Mutations in a minibinder against a Panacea domain protein

The target is the antitoxin SocA-like Panacea domain-containing protein from Bacillales.

Target sequence: MTDIRHILRYFAIHYPYKNELSKTRITKMVYLADWFSSQRHHKQMTKIKWYFDHYGPYVSDVYDAAKKDNKLKIVEEFSAYGSPKLLIALKSKDSLGLEELDKKETKILDKVIEETKTLNWSEFIDYVYSTYPIKNKARYNFLNLAEMAKDEEIEN

Starting binder sequence: DVERALREFLNGDKSNFRERYEALARELRREFGIDVSYPAERDGEENLEYLYYTVADYVRAQQ

The predicted pose of the binder on its target:
């Protein structure tokens, strides 16, 4: 199981638009990583138990990890719409532990970055909402991403 | 309609976000029965995403 901290550090370094890497965006990027890993490798990268909340695929695990990580910092900003937001930013480049990520893992994380880096706020939300687990599960349910990846494959 | 109301909100004045959000929330409740409260423990971006998802769900249910 991949350490959430290494995933967050990877996104903090490699995501090209630092002002877009908000608490909400990075949480959904980790969801996408677990979903893509479930599709390709039949299991999540993380041990997160994803929940379909009124906020979409939501957990506190990601933000809690970011707050505890001495390589990351939380920056208070405003969105393009005037809403307050929190950014997850790199604080230190030293000893990031990214070598603990293997090539299969970095390939998934790179796909998440590539699929999302050109999406504005509403396009990003639409993209996440169009994924199979969100389209095919009622709200207020846990998401078994590995099982749902098998279900998607059978339907296609 | 609900999608136009959301679009006008997103494109509107950014300086009074909380007050404008609460005004929209009252309109959505009155006109469409949509409840999008602004909980104090969430940041504004989380509440904005909630608003967006909730409107999208409403629109989908009408189809």
């Amino acid at each position: 199981m991949t350490d959430i901290r290494h995933i967050l550090r990877y996104f903090a370094i490699h995501y090209p638009y630092k002002n877009e890497l908000s608490k909400t965006r990075i949480t959904k990027m980790v969801y996408l990583a677990d979903w893509f890993s479930s599709q390709r490798h039949h299991k999540q990268m993380t041990k997160i138990k994803w929940y379909f909340d009124h906020y979409g695929p939501y957990v506190s695990d990601v933000y809690d990890a970011a707050k505890k990580d001495n390589k990351l910092k939380i920056v208070e900003e405003f969105s393009a719409y005037g809403s307050p937001k929190l950014l997850i930013a790199l604080k230190s480049k030293d000893s990031l532990g990214l070598e603990e990520l293997d090539k299969k893992e970095t390939k998934i994380l790179d796909k998440v970055i590539e699929e999302t880096k050109t999406l504005n706020w509403s396009e990003f939300i639409d993209y996440v909402y169009s994924t199979y687990p969100i389209k095919n599960k009622a709200r207020y349910n846990f998401l078994n991403l590995a099982e749902m990846a098998k279900d998607e494959e059978i339907e296609n | 309609d609900v999608e136009r109301a959301l679009r006008e909100f997103l494109n509107g004045d950014k300086s009074n976000f909380r007050e404008r959000y609460e005004a929209l929330a009252r309109e959505l409740r009155r006109e469409f029965g949509i409840d999008v409260s602004y909980p104090a423990e969430r940041d504004g971006e989380e509440n904005l995403e909630y608003l967006y998802y909730t409107v999208a769900d409403y629109v989908r249910a009408q189809q």

All structures and binding effects described here are computed rather than measured.

Candidate 1. F17→I + R42→L + N47→M lowers predicted affinity. In the starting binder, F17 rests against target G82 and S83, R42 lies against target Y55 and Y58, and N47 grazes Y55. The mutant cannot be placed reliably on the target, so contacts cannot show which mutation is responsible. The starting design remains the running best.

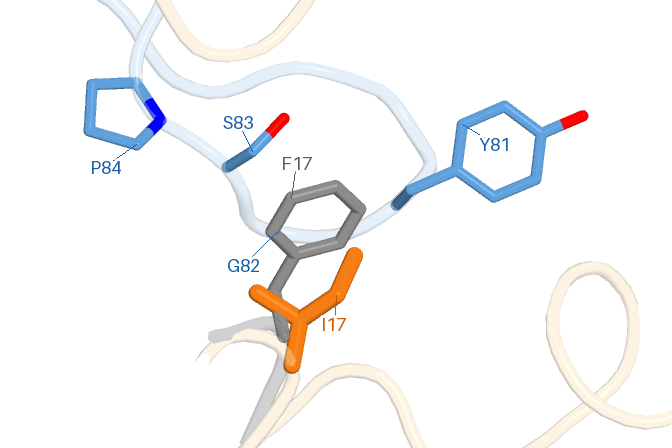
F17→I near target Y81, G82, S83 and P84, with the old side chain gray, the new one orange and target residues blue. Here and below, any dashes link polar atoms that lie close in one sampled model; some don't hold up in repeat predictions, and the text doesn't count them.

Candidate 2. E46→Y + Y52→H is predicted to be detrimental to binding. Binder Y46 meets target Y55 and Y58 but gives up the glutamate's salt bridge to K23. Binder H52 keeps the hydrogen bond to target D126, while its smaller ring no longer reaches S122. Either loss could matter, and both mutations are dropped.

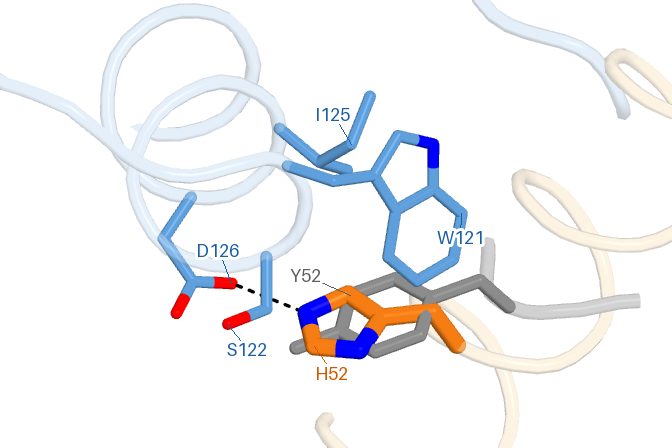
Y52→H with target W121, S122, I125 and D126.

Candidate 3. In the presence of P39→K + A56→K, modelled binding appears enhanced. Binder position 39 only brushes target Y55 before and after, and position 56 has no lasting partner, so direct contacts do not explain the gain. Elsewhere, binder E49 acquires a hydrogen bond to target Y129, suggesting an indirect effect. This becomes the running best.

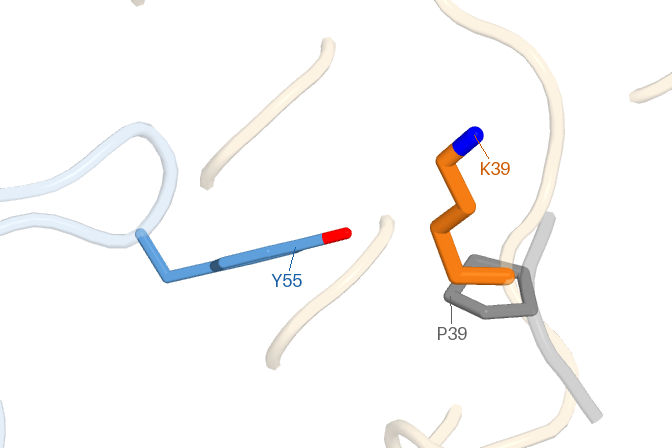
P39→K with target Y55.

Candidate 4. In the Y53→R variant, predicted recognition of the target is better. The tyrosine, on the binder's third helix, touches only target Y129. Arginine keeps that contact, reaches target I125 and forms a salt bridge with D126. A long chain with a positive tip plausibly suits this partly nonpolar, partly acidic patch. R53 is carried forward.

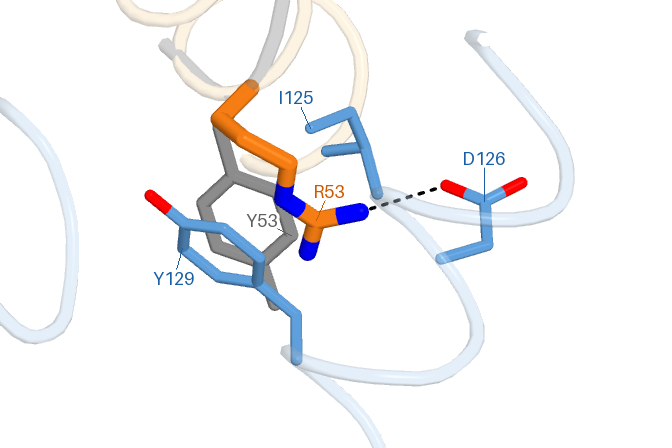
Y53→R with target I125, D126 and Y129.

Candidate 5. After R42→M + D43→T, the computed interaction is essentially undisturbed. These binder loop positions lose their salt bridges to target D53 and K23, respectively. Methionine stays against target Y55, and threonine finds target L86. The bridges may be worth little, or the new contacts may compensate. The running best is unchanged.

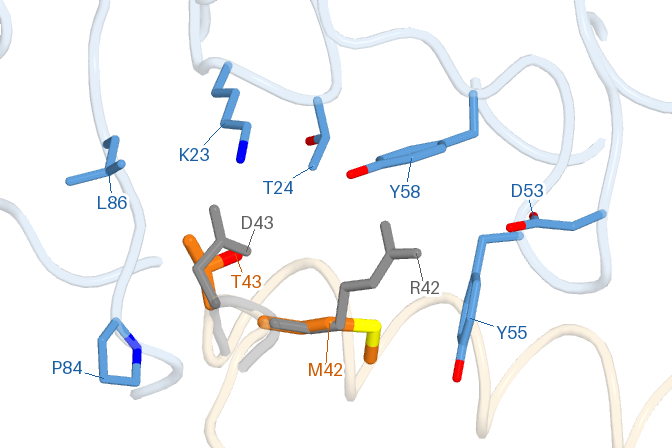
R42→M + D43→T with target K23, D53, Y55, Y58 and L86.

Candidate 6. With R42→E + E45→D, the modelled association seems to deteriorate. Binder E42 pairs with target K23, which loses its bridge to binder D43. Binder D45 keeps the backbone hydrogen bond to target P84 but lacks glutamate's bonds to S22 and T24, probably because it is shorter. The two effects cannot be separated, and neither mutation is kept.

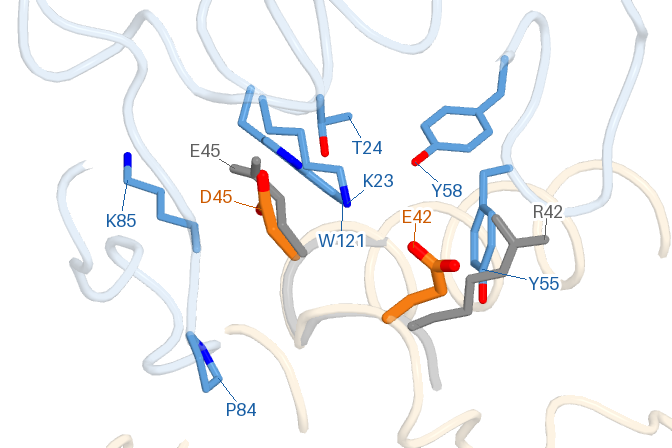
R42→E + E45→D with target K23, T24, Y55, P84 and K85.

Candidate 7. F17→L + D43→Q + E49→L sharply lowers predicted affinity. Binder L17 only skims the target where phenylalanine covers G82 and S83, and binder Q43 loses the bridge to target K23. Binder L49 trades polar bonds to target K28 and Y129 for nonpolar contact with Y55 and W121. Binder L10 also leaves target Y81. No single mutation can be blamed, and all are discarded.

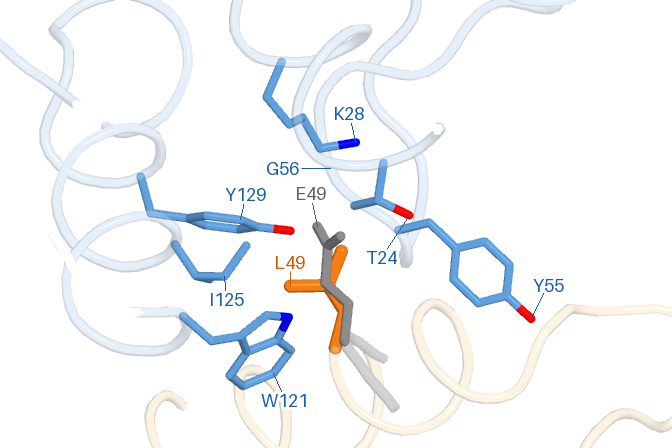
E49→L with target K28, Y55, W121, I125 and Y129.

Candidate 8. Applied to the running best, R42→G is predicted to be neutral for binding. Removing the side chain ends its bridge to target D53 and its contact with Y58, but the glycine backbone forms a hydrogen bond to target Y55, which may offset the loss. The mutation is not adopted here.

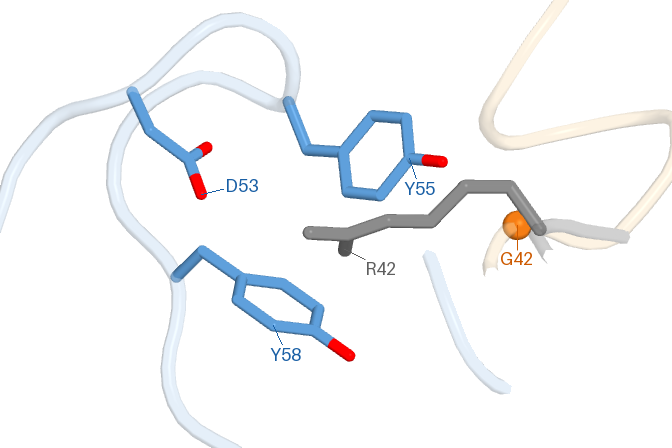
R42→G with target D53, Y55 and Y58.

Candidate 9. In the presence of R42→K, computed binding appears unaffected. Lysine preserves the charge and the contact with target Y55, yet engages neither D53 nor Y58. This suggests that arginine gains little from those two target residues. The running best stands.

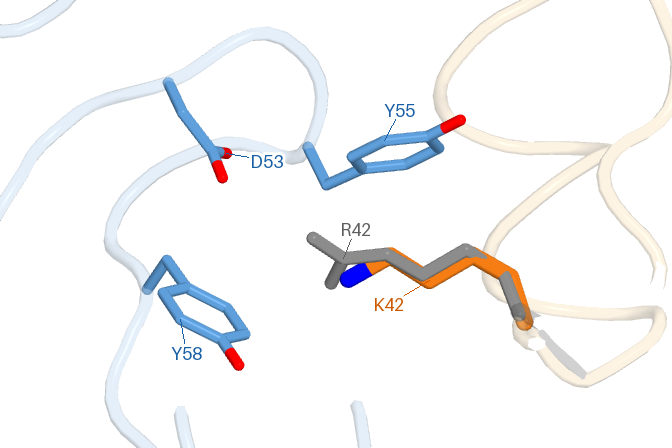
R42→K with target D53, Y55 and Y58.

Candidate 10. In the N16→Q variant, predicted recognition is intact. This binder loop position makes no persistent contact with the target as either amide, so the extra length presumably matters little. The running best stays as it is.

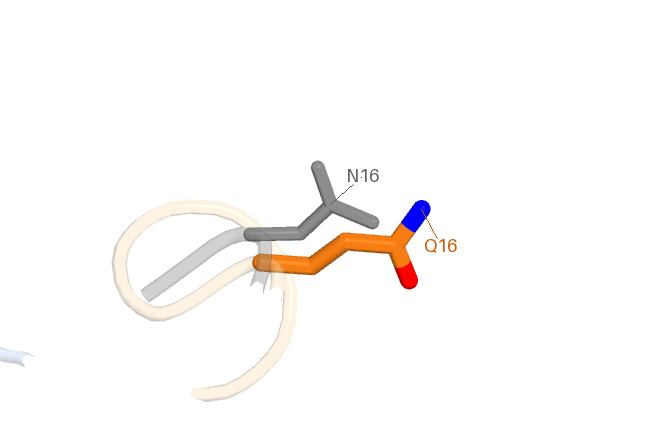
N16→Q, with no target residue close enough to draw.

Candidate 11. R42→I leaves the modelled interaction about as strong. Isoleucine touches target Y55, while the bridges from binder positions 42 and 43 to target D53 and K23 disappear. As with methionine and glycine, a positive charge at position 42 seems dispensable. The mutation is not retained.

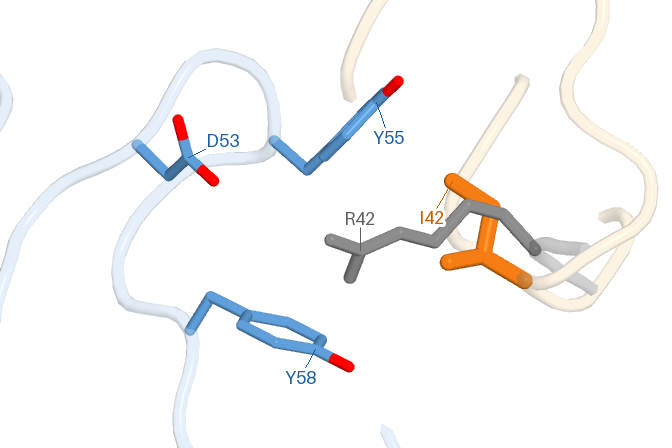
R42→I with target D53, Y55 and Y58.

Candidate 12. With E46→K + N47→H + Y52→P, the predicted association deteriorates severely. No dependable bound arrangement emerges, so explanations are tentative. Lysine puts a positive charge where binder E46 pairs with target K23. Proline removes a ring spanning target W121, S122, I125 and D126, and may distort the binder's third helix. Histidine replaces a residue in marginal contact with target Y55. The candidate is discarded.

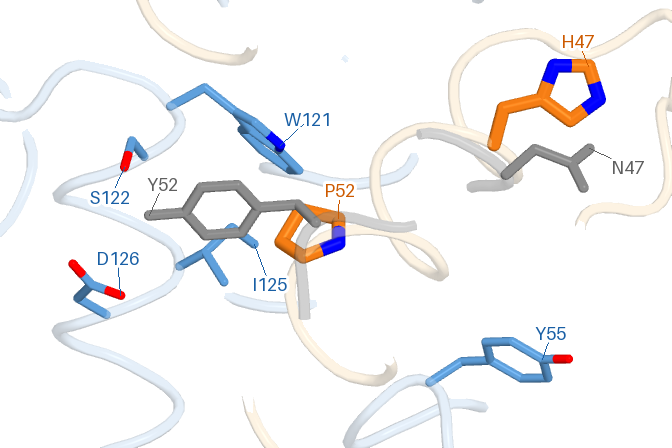
N47→H + Y52→P with target Y55, W121, S122, I125 and D126.

Candidate 13. N16→Q + R42→G + E46→D raises predicted affinity. Binder D46 keeps the bridge to target K23, adds a hydrogen bond to T24 and touches Y55. The backbones of binder G42 and K39 both bond to target Y55, while binder Q16 stays out of contact. The first two mutations are individually neutral, which points to the shorter acid, alone or helped by the more flexible glycine loop. All three enter the running best.

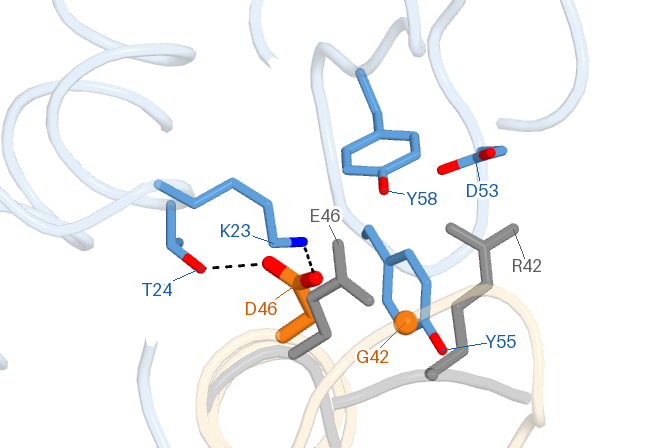
R42→G + E46→D with target K23, T24, D53, Y55 and Y58.

Candidate 14. L48→F is expected to be detrimental to binding. Binder L48 sits among target Y81, S83 and W121. Phenylalanine keeps both aromatic neighbours but loses S83, suggesting that a large flat ring fits this site less well. Leucine stays.

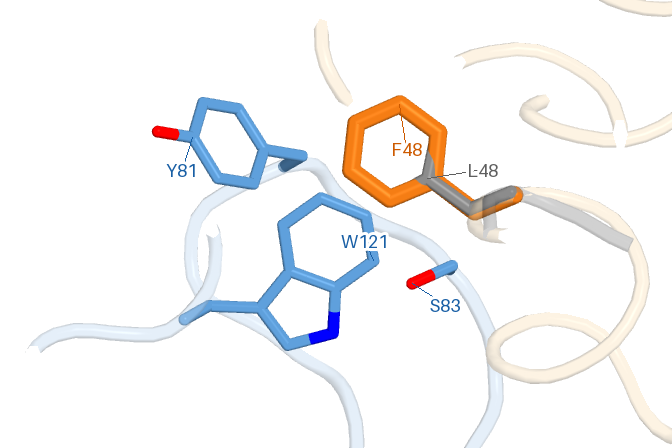
L48→F with target Y81, S83 and W121.

Candidate 15. In the presence of R53→L, modelled binding appears diminished. Leucine still lies against target I125 and Y129 but cannot form the salt bridge to D126, and the binder loop also loses its backbone bonds to target Y55. Both leucine and tyrosine trail arginine here, which suggests that the charge matters. R53 is retained.

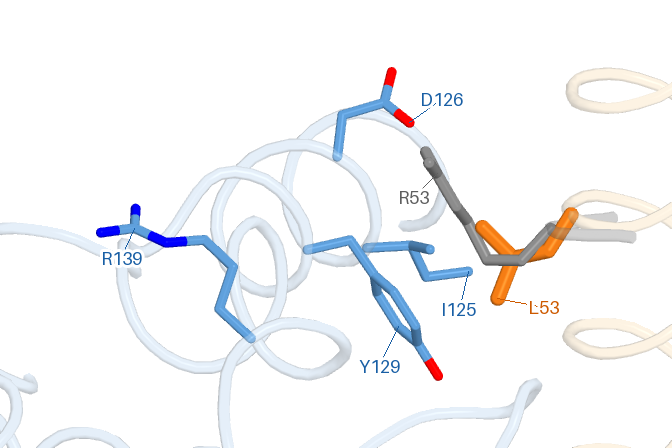
R53→L with target I125, D126, Y129 and R139.

Candidate 16. In the E49→L variant, computed recognition is about the same. Leucine gives up the bridge to target K28 and the hydrogen bond to Y129, but stays against I125 and Y129 and adds Y55. Nonpolar contact and new hydrogen bonds elsewhere may compensate, and this mutation alone seems unlikely to explain candidate 7. The running best keeps E49.

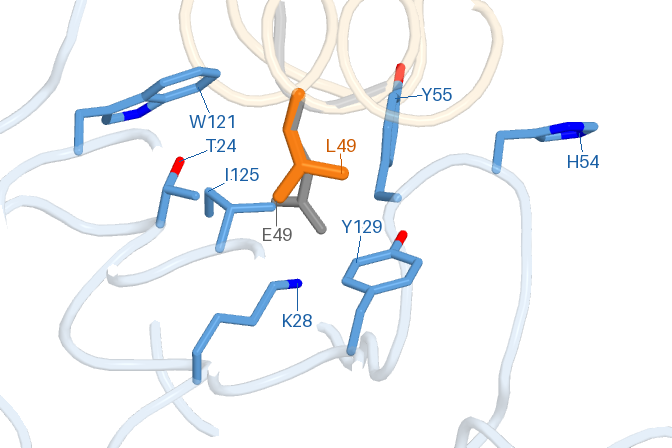
E49→L with target K28, Y55, I125 and Y129.

Candidate 17. Due to L48→V + R53→L, the predicted interaction is badly undermined. The binder's position on the target becomes uncertain. Since R53→L alone costs less, valine probably adds to the damage, perhaps by being too short to fill the space among target Y81, S83 and W121. Neither mutation is kept.

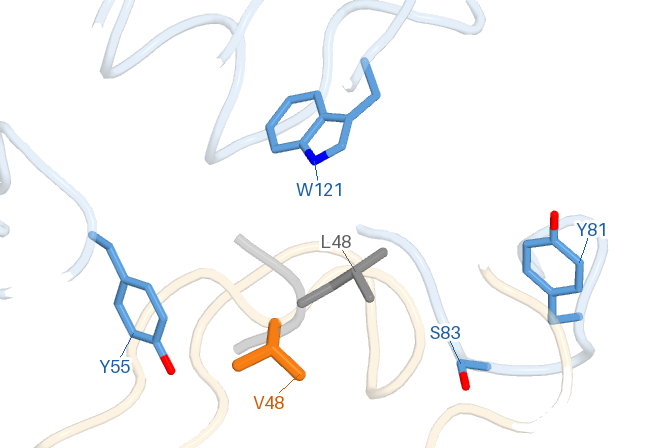
L48→V with target Y55, Y81, S83 and W121.

Candidate 18. With F17→V, the modelled association seems to weaken. F17, on the binder's second helix, lies across target G82, S83 and P84, whereas valine reaches only G82. New contacts from binder K14 to target A80 and G82 apparently do not replace the ring's broad surface. F17 stays.

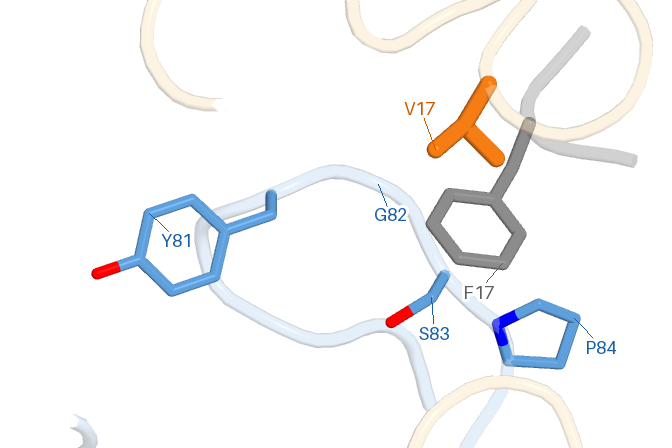
F17→V with target Y81, G82, S83 and P84.

The overall best is candidate 13, which carries N16→Q + P39→K + R42→G + E46→D + Y53→R + A56→K. It is predicted to bind far better than the starting design, with a confidently modelled interface.

Final binder sequence: DVERALREFLNGDKSQFRERYEALARELRREFGIDVSYKAEGDGEDNLEYLYRTVKDYVRAQQ

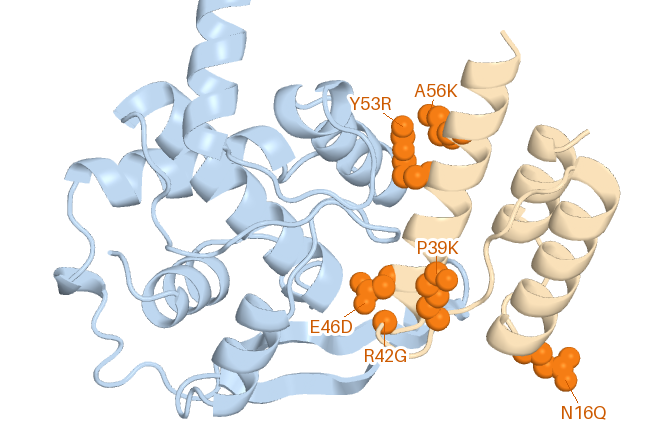
The final complex, with the target pale blue, the binder pale orange and side chains that differ from the start as orange spheres.

For this target, the predictions favor an interface carried by the binder's third helix, acidic at its start and basic farther along. Binder E45 and D46 supply carboxylates to the target's S22, K23 and T24 patch. Binder Y52 and R53 cover the target helix around I125 and, together with K56, engage its D126. Leucine at binder position 48 suits the site by target Y81 and W121, and a broad ring at position 17 suits target G82 to P84. Binder position 49 accepts glutamate or leucine, and position 42 tolerates varied residues, with glycine offering a backbone bond to target Y55.

The predictions disfavor valine at binder position 17, phenylalanine at 48, and leucine or tyrosine at 53. Shortening residue 45 or 48, removing the acid at 46 and replacing Y52 also look unfavorable, though that evidence comes only from combined mutations.